Designing a minibinder for a YhcH/YjgK/YiaL family protein

The surface this minibinder covers is a patchwork of helix, strand and loop that takes in both ends of the target's chain and mixes hydrophobic side chains with charged ones. The target is a YhcH/YjgK/YiaL family protein from Schaedlerella, or possibly one domain of it. Nothing here is measured in an experiment; structures and binding effects alike are computed predictions.

Target sequence: MIIDNLKNFSLYEKMDPLFKAAFDFLRSLEGRDLSEGKYSILNDEVYANLFSYDTMEPEKLKYEYHRKYADIHYIRKGEECIYWSRPGIQQPDDYNAETDVGFLTDICGTAIPVREGDVVVLFPEDVHKPKCIRLDSCRVEKVVIKVRLEE

Starting binder, 90 residues: GEELRRLINRLRELKEMLREVQQNLAAFAVVAAAQEEQGQQAQGEEEQQQQEEQEQQNNEQFFMYRFQIATLRRQIREIKREIRDVIAHQ

Predicted complex (target, then binder):
């Protein structure tokens, strides 16, 4: 898991054209009023979801993981905590290959504050619980870009 | 042909790069584990701050290695697919 400003990802952009396409999309959002929904950036290899929600108590949310796509989280408005943990030795096998998501219970993770303008990159196997309250419940407008790493 | 030779040479190069990154990750994991063990004995606020900064730098380096490995594995799969296509059309 990495969190930083968008300008500090140049090494990753040089190494991987899919990540370059993802970060270029984020930069293109400045000054645009793009509606919520799913956007193809590079076929099924790179795509974005634009959506909003109110943050909730961590106890009401689940940890999730993926197997095929990395996540790039970008907060356009608001703030949250993303709880993060490495997977334990014995993970439940509730993974859905069609949605590329699995859920976990009984995880003790670290709260990572994520604010407007922060970029978070997660590998598919990184166990994370987004949408959590940081200080008080607030409305978050978020972009999540999926970058395919596995078949 | 010459195209097939080029693709096979590129595949060899990518596999060697992957092996080197995996070896570097393994070597770095040993160093990082030793640093973490030493940091558990850190005393005072200044030493604890230095240990936290080292652990953050290690996390960033681990992330870079994982990123390189994932990228190289994807490129290797793509080259293998190209080689199969060339062979199938000989």

The starting binder meets the target through its second helix. Each trial mutates the best design so far, called the reference, and is compared with it.

Q: Binder Arg77, in helix 2, forms a salt bridge with target Glu151 and a hydrogen bond to the backbone of target Leu149. Is R77Q likely to strengthen binding?

A: Yes, the prediction improves, and this becomes the reference. Gln77 rests against target Glu150, while binder Arg73 takes up a salt bridge with target Glu151 and binder Arg74 gains a hydrogen bond to the backbone of target Arg148. The benefit may come from these neighbors more than from the glutamine itself.

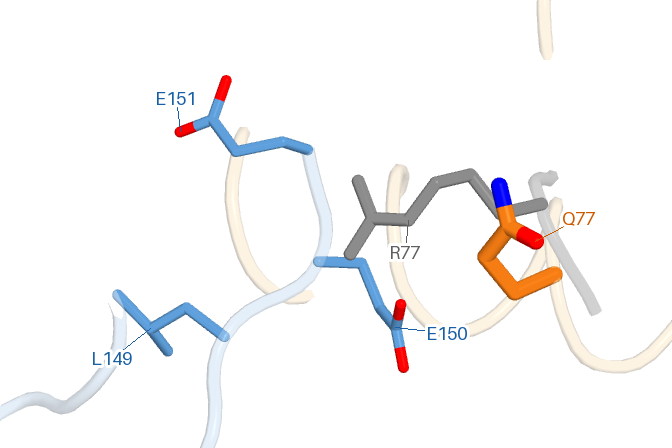
R77Q is shown with the old side chain in gray, the new one in orange, and target Leu149, Glu150 and Glu151 in blue. These views use one predicted model apiece and draw its polar contacts as dashes; the text goes by what most predictions agree on, which may be fewer bonds.

Q: Binder Ala29, in helix 1, has no lasting target contact. In helix 2, Asn59 hydrogen-bonds to the backbone of target Met1, and Phe67 lies against target Tyr12, Met15, Asp16, Phe19 and Phe123. Should A29R/N59M/F67L be avoided?

A: No, it boosts predicted binding, and all three mutations enter the reference. The binder shifts, with Met59 lying along target Met1, Ile2 and Ile3, Leu67 against target Tyr12, Asp16 and Phe19, and Arg29 grazing target Pro87 and Glu125. Binder Gln56 gains a hydrogen bond to target Asp4, though binder Arg66 and Arg73 lose their salt bridges to target Asp126 and Glu151, respectively. Methionine's hydrophobic packing is a plausible contributor, but no mutation can be credited alone.

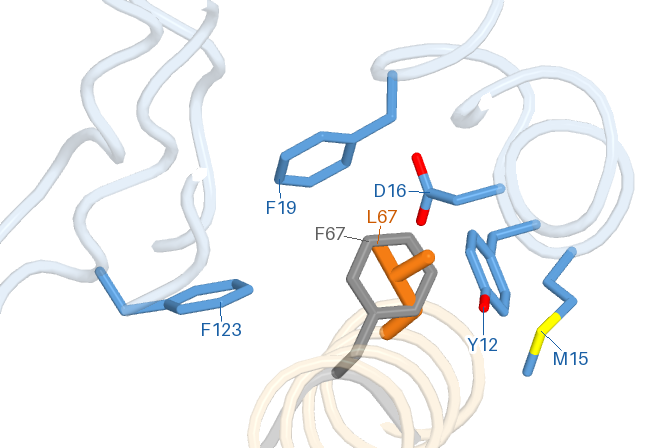
F67L is shown with target Tyr12, Met15, Asp16, Phe19 and Phe123.

Q: Binder Phe63 nestles among target Ile2, Phe9, Tyr12, Phe23, Val121 and Phe123. Binder Met64 touches target Tyr12 and Met15, and binder Arg66 leans on target Phe123 while pairing with Glu125. Is it true that F63M/M64I/R66E would leave binding unaffected?

A: No, predicted binding drops sharply, and the binder cannot be placed reliably. Taking a ring out of a hydrophobic pocket and putting a negative charge beside target Glu125 could both hurt, but their effects cannot be separated here.

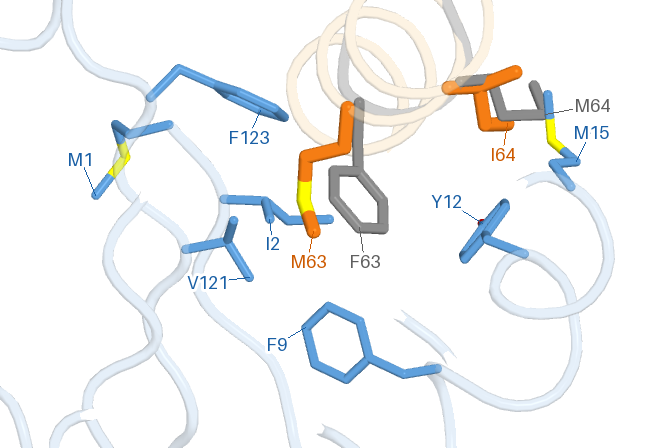
F63M and M64I are overlaid on the reference pose near target Ile2, Phe9, Tyr12, Met15 and Phe123.

Q: Binder Ala70, in helix 2, only brushes target Asp16 and Leu149. A70Y: keep or toss, binding-wise?

A: Toss; modelled binding worsens. Tyr70 reaches target Phe123 and Leu149 and hydrogen-bonds to Glu125. However, binder Gln56 and Thr71 lose their hydrogen bonds to target Asp4 and the Met15 backbone, and binder Glu60 no longer packs against target Tyr12. The large ring may win its own contacts by nudging the rest of the helix out of place.

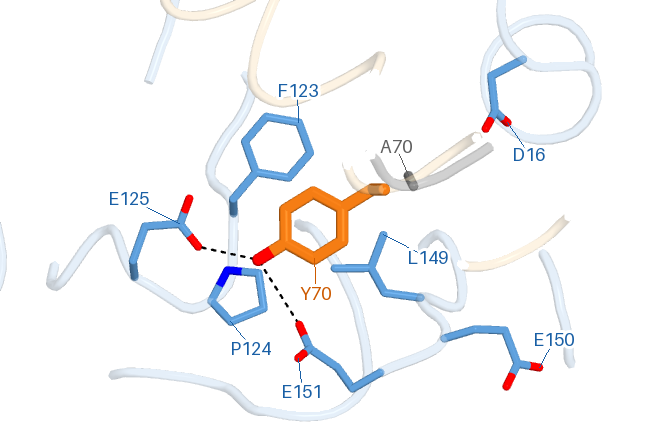
A70Y is shown with target Asp16, Phe123, Glu125 and Leu149.

Q: Binder Arg81, far along helix 2, makes a salt bridge with target Glu151. Is R81K harmful or helpful to the complex?

A: Neither; it is predicted to be roughly neutral, and the reference keeps arginine. Lys81 holds no persistent target contact, which suggests that this bridge to the very end of the target's chain is worth little.

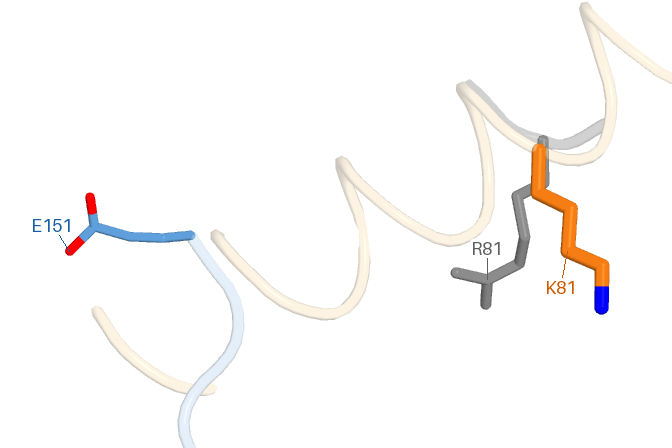
R81K is shown with target Glu151.

Q: Binder Glu60 packs against and hydrogen-bonds to target Tyr12, but also sits near the like charge of target Asp4. Is E60F likely to strengthen binding?

A: No, it is predicted to weaken it. Phe60 still touches target Tyr12, without the hydrogen bond. Binder Gln56 also loses its bond to target Asp4, and binder Met59 parts from target Ile3. These losses seem to outweigh any relief from charge repulsion.

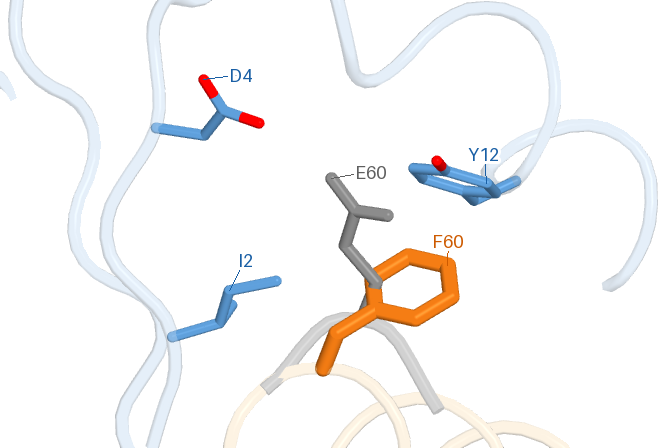
E60F is shown with target Ile2, Asp4 and Tyr12.

Q: Binder Arg66 lies on target Phe123 and forms a salt bridge with target Glu125. Should R66L be avoided?

A: Yes, predicted binding falls steeply, with no dependable bound arrangement. Leucine is hydrophobic enough to meet a ring but cannot pair with an acid, so the lost charge is a likely cause.

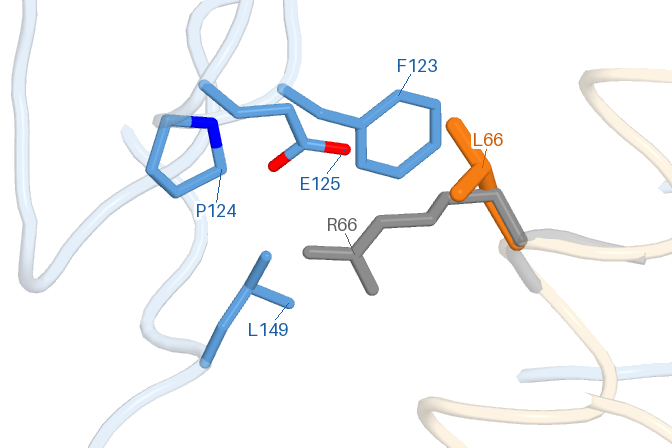
R66L is overlaid on the reference pose near target Phe123, Pro124, Glu125 and Leu149.

Q: Binder Arg5, in helix 1, has no regular target contact, whereas Met64 meets target Tyr12 and Met15, and Arg66 meets target Phe123 and Glu125. Is it true that R5Q/M64I/R66L would leave binding unaffected?

A: No, computed binding is far worse. Gln5 makes no lasting contact, Ile64 retains only target Tyr12, and Leu66 retains only target Phe123. Binder Glu36 loses a salt bridge to target Arg86, and binder Gln56 its bond to target Asp4. Since R66L is so damaging alone, it could explain the drop, leaving the other mutations' effects unknown.

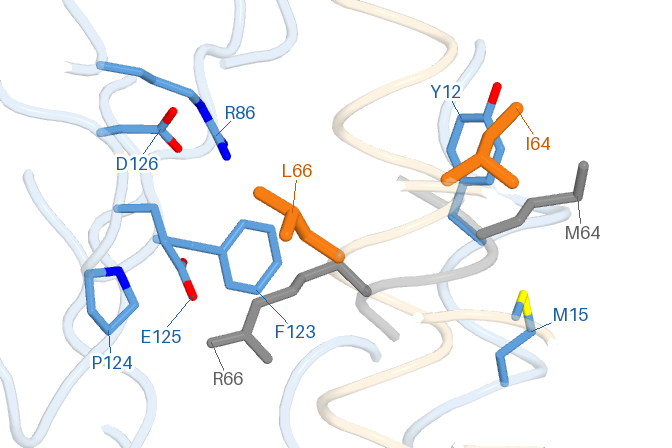
R66L and M64I are shown with target Tyr12, Met15, Arg86, Phe123 and Glu125.

Q: Binder Arg74, in helix 2, pairs with target Asp16, rests on target Leu18 and hydrogen-bonds to the backbone of target Arg148. R74Q: keep or toss?

A: Toss; predicted binding worsens greatly, and no trustworthy pose emerges. Arginine links two stretches of the target that are distant in sequence, which the shorter, uncharged glutamine probably cannot do.

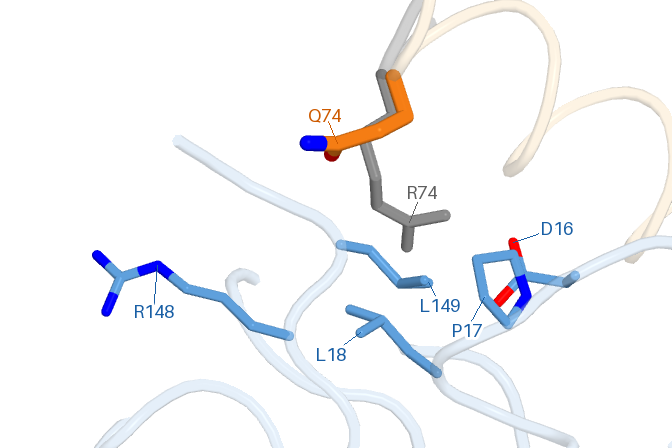
R74Q is overlaid on the reference pose near target Asp16, Leu18 and Arg148.

Q: Binder Phe63 occupies the pocket lined by target Ile2, Phe9, Tyr12, Phe23, Val121 and Phe123. Is F63W harmful or helpful to the complex?

A: Very harmful, by prediction, and the binder's placement becomes uncertain. Tryptophan is aromatic too, so the likely trouble is fit: its double ring may be too large for the pocket.

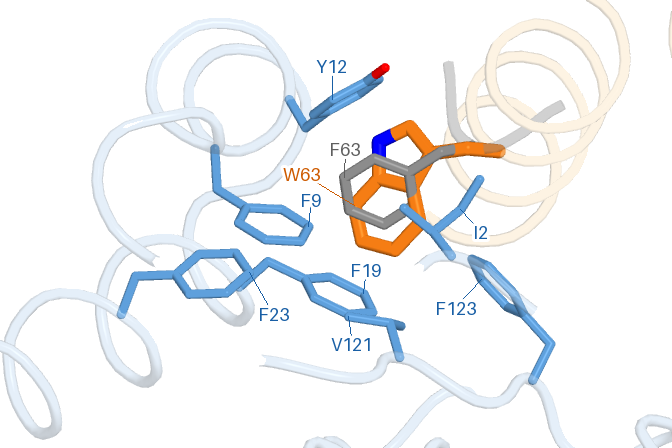
F63W is shown with target Ile2, Phe9, Tyr12, Phe19, Phe23, Val121 and Phe123.

Q: Binder Glu60 bonds to target Tyr12, binder Phe63 sits in the hydrophobic pocket, and binder Arg81 pairs with target Glu151. Is E60D/F63K/R81K likely to strengthen binding?

A: No, it is expected to weaken it severely, and no convincing complex is found. Burying lysine's charge among hydrophobic residues is the leading suspect. R81K is about neutral alone, but E60D could share the blame.

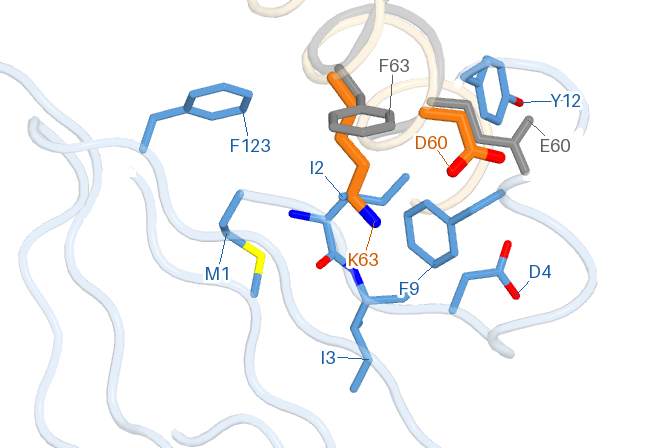
F63K and E60D are overlaid on the reference pose near target Ile2, Asp4, Phe9, Tyr12 and Phe123.

Q: Binder Arg74 spans target Asp16, Leu18 and the Arg148 backbone. Should R74K be avoided?

A: Yes, modelled binding drops a long way, leaving no reliable pose. Positive charge alone appears insufficient. Arginine's longer reach and flat, branched tip can serve an acid and a backbone oxygen at once, which lysine's single amino group may not manage here.

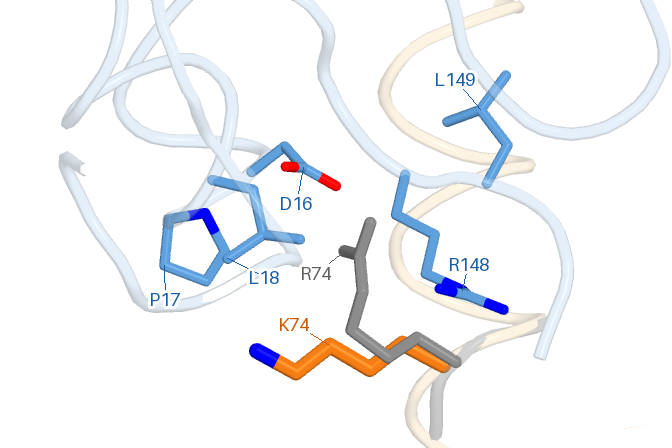
R74K is overlaid on the reference pose near target Asp16, Leu18 and Arg148.

Q: Binder Leu67 sits against target Tyr12, Asp16 and Phe19. Is it true that L67Q would leave binding unaffected?

A: No, predicted binding falls heavily, and the binder has no clear seat on the target. Glutamine is close to leucine in size, so the likelier problem is a polar amide on a largely hydrophobic patch.

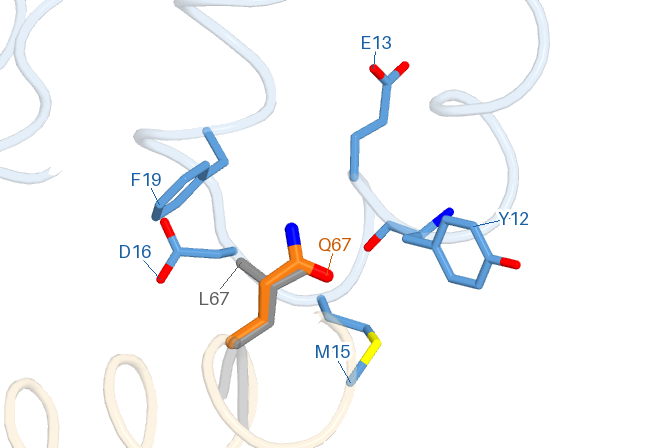
L67Q is overlaid on the reference pose near target Tyr12, Met15, Asp16 and Phe19.

Q: In the current reference, binder Gln77 touches target Glu151. Q77L: keep or toss, binding-wise?

A: Either. Predicted binding is about the same, and the reference retains glutamine. Leu77 has no sustained target contact, supporting the idea that glutamine's own contact adds little.

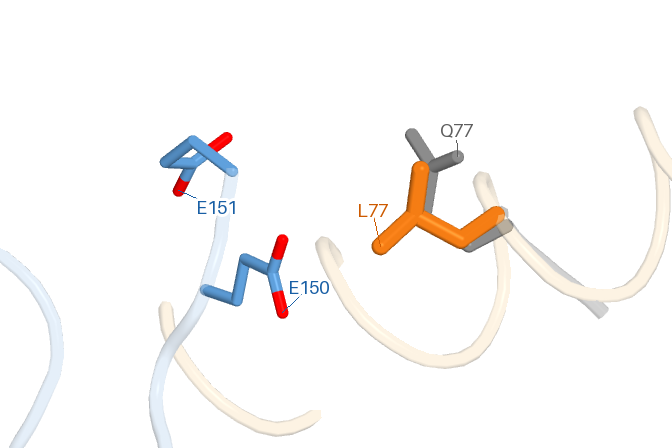
Q77L is shown with target Glu150 and Glu151.

Q: Binder Glu60 meets target Tyr12 near Asp4, binder Gln68 rests on target Met15, and binder Arg74 joins target Asp16 to the Arg148 backbone. Is E60Q/Q68N/R74N harmful or helpful to the complex?

A: Strongly harmful in the prediction, with no pose firm enough to interpret. Losing Arg74 is probably sufficient, judging by the single mutations there, so little can be concluded about the other two.

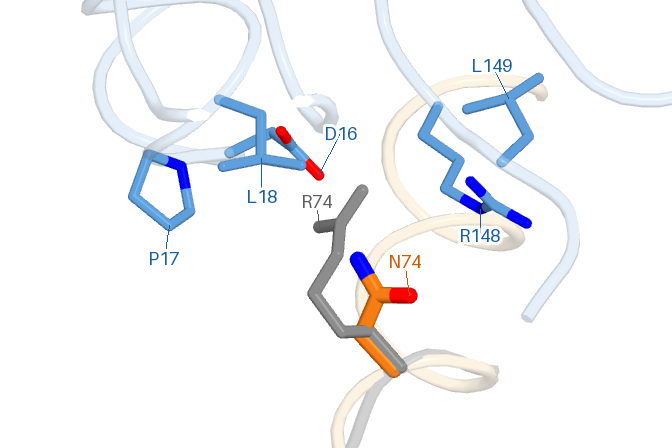
R74N is overlaid on the reference pose near target Asp16, Leu18 and Arg148.

Q: Binder Leu25, in helix 1, makes no consistent contact with the target. Is L25R likely to strengthen binding?

A: Yes, predicted binding improves, and this becomes the reference. Arg25 has no consistent target contact either. Elsewhere, binder Arg66 and Arg73 gain salt bridges to target Glu151, while binder Thr71 loses its bond to the backbone of target Met15. Added positive charge may suit the target's acidic residues, but direct contacts do not explain the gain.

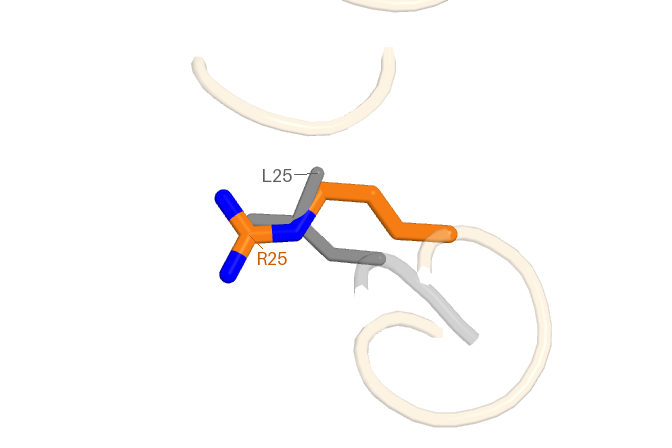
L25R is shown with no target residue close enough to draw.

Q: Binder Leu67 now touches target Tyr12, Met15, Asp16 and Phe19. Binder Arg73 pairs with target Glu151, and binder Arg74 engages target Asp16, Leu18, Arg148 and Glu150. Should L67G/R73K/R74E be avoided?

A: Yes, computed binding plunges, and the complex cannot be modelled with confidence. Glycine removes a hydrophobic side chain and tends to loosen helices, while glutamate would face the like charge of target Asp16. Either could be responsible, and the share of R73K is unknown.

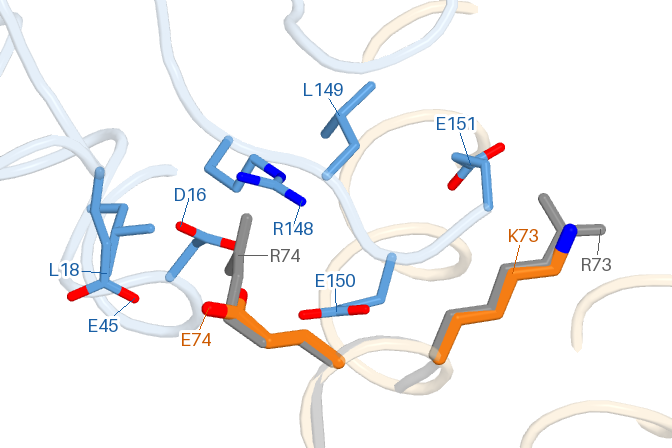
R74E and R73K are overlaid on the reference pose near target Asp16, Leu18, Arg148, Glu150 and Glu151.

Q: Binder Glu60 lies near target Asp4, binder Leu67 covers the patch around target Tyr12 and Phe19, and binder Arg74 pairs with target Asp16. Is it true that E60D/L67E/R74I would leave binding unaffected?

A: No, binding is predicted to be far weaker, with no well-defined pose. The mutations would put an acid beside target Asp16 while removing its positive partner. That is a plausible cause, though this trial isolates none of them.

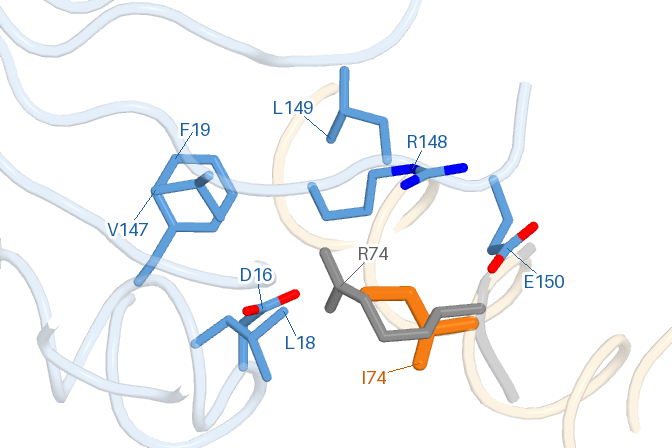
R74I is overlaid on the reference pose near target Asp16, Leu18, Phe19 and Arg148.

The best design overall carries L25R/A29R/N59M/F67L/R77Q. It is predicted to bind far better than the starting binder, and its interface is modelled with confidence.

Final binder: GEELRRLINRLRELKEMLREVQQNRAAFRVVAAAQEEQGQQAQGEEEQQQQEEQEQQNMEQFFMYRLQIATLRRQIQEIKREIRDVIAHQ

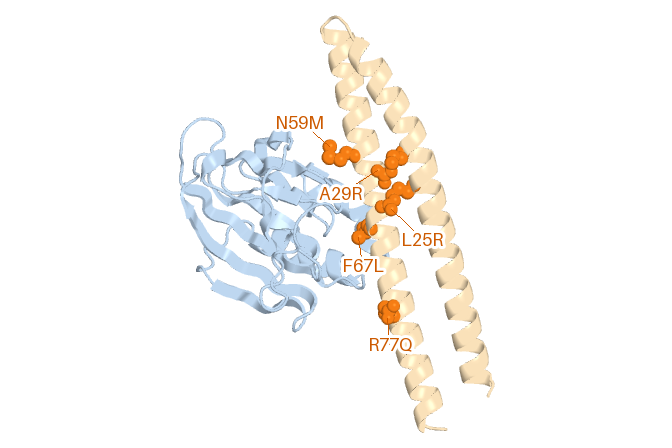
The final complex is shown with the target in pale blue, the binder in pale orange, and side chains that differ from the start as orange spheres.

For this target, the predictions favor a helix with a closely fitted hydrophobic face and well-placed arginines. Binder position 63 calls for phenylalanine in the pocket formed by target Ile2, Phe9, Tyr12, Val121 and Phe123, and position 67 for a hydrophobic residue such as leucine against target Tyr12 and Phe19. Arginine is preferred at binder position 66, facing target Phe123 and Glu125, and at 74, linking target Asp16 to the Arg148 backbone, where even lysine falls far short.

Around that core, the favored binder has a small residue at 70, glutamate rather than phenylalanine at 60, and Met59 along the target's first residues, although the methionine is never tested alone. Binder positions 77 and 81 are more forgiving, with a neutral side chain preferred to arginine at 77, and Arg25 appears to help indirectly. The predictions argue against extra bulk at binder positions 63 and 70, polar or charged groups on the hydrophobic patch, and replacing binder Arg66 or Arg74.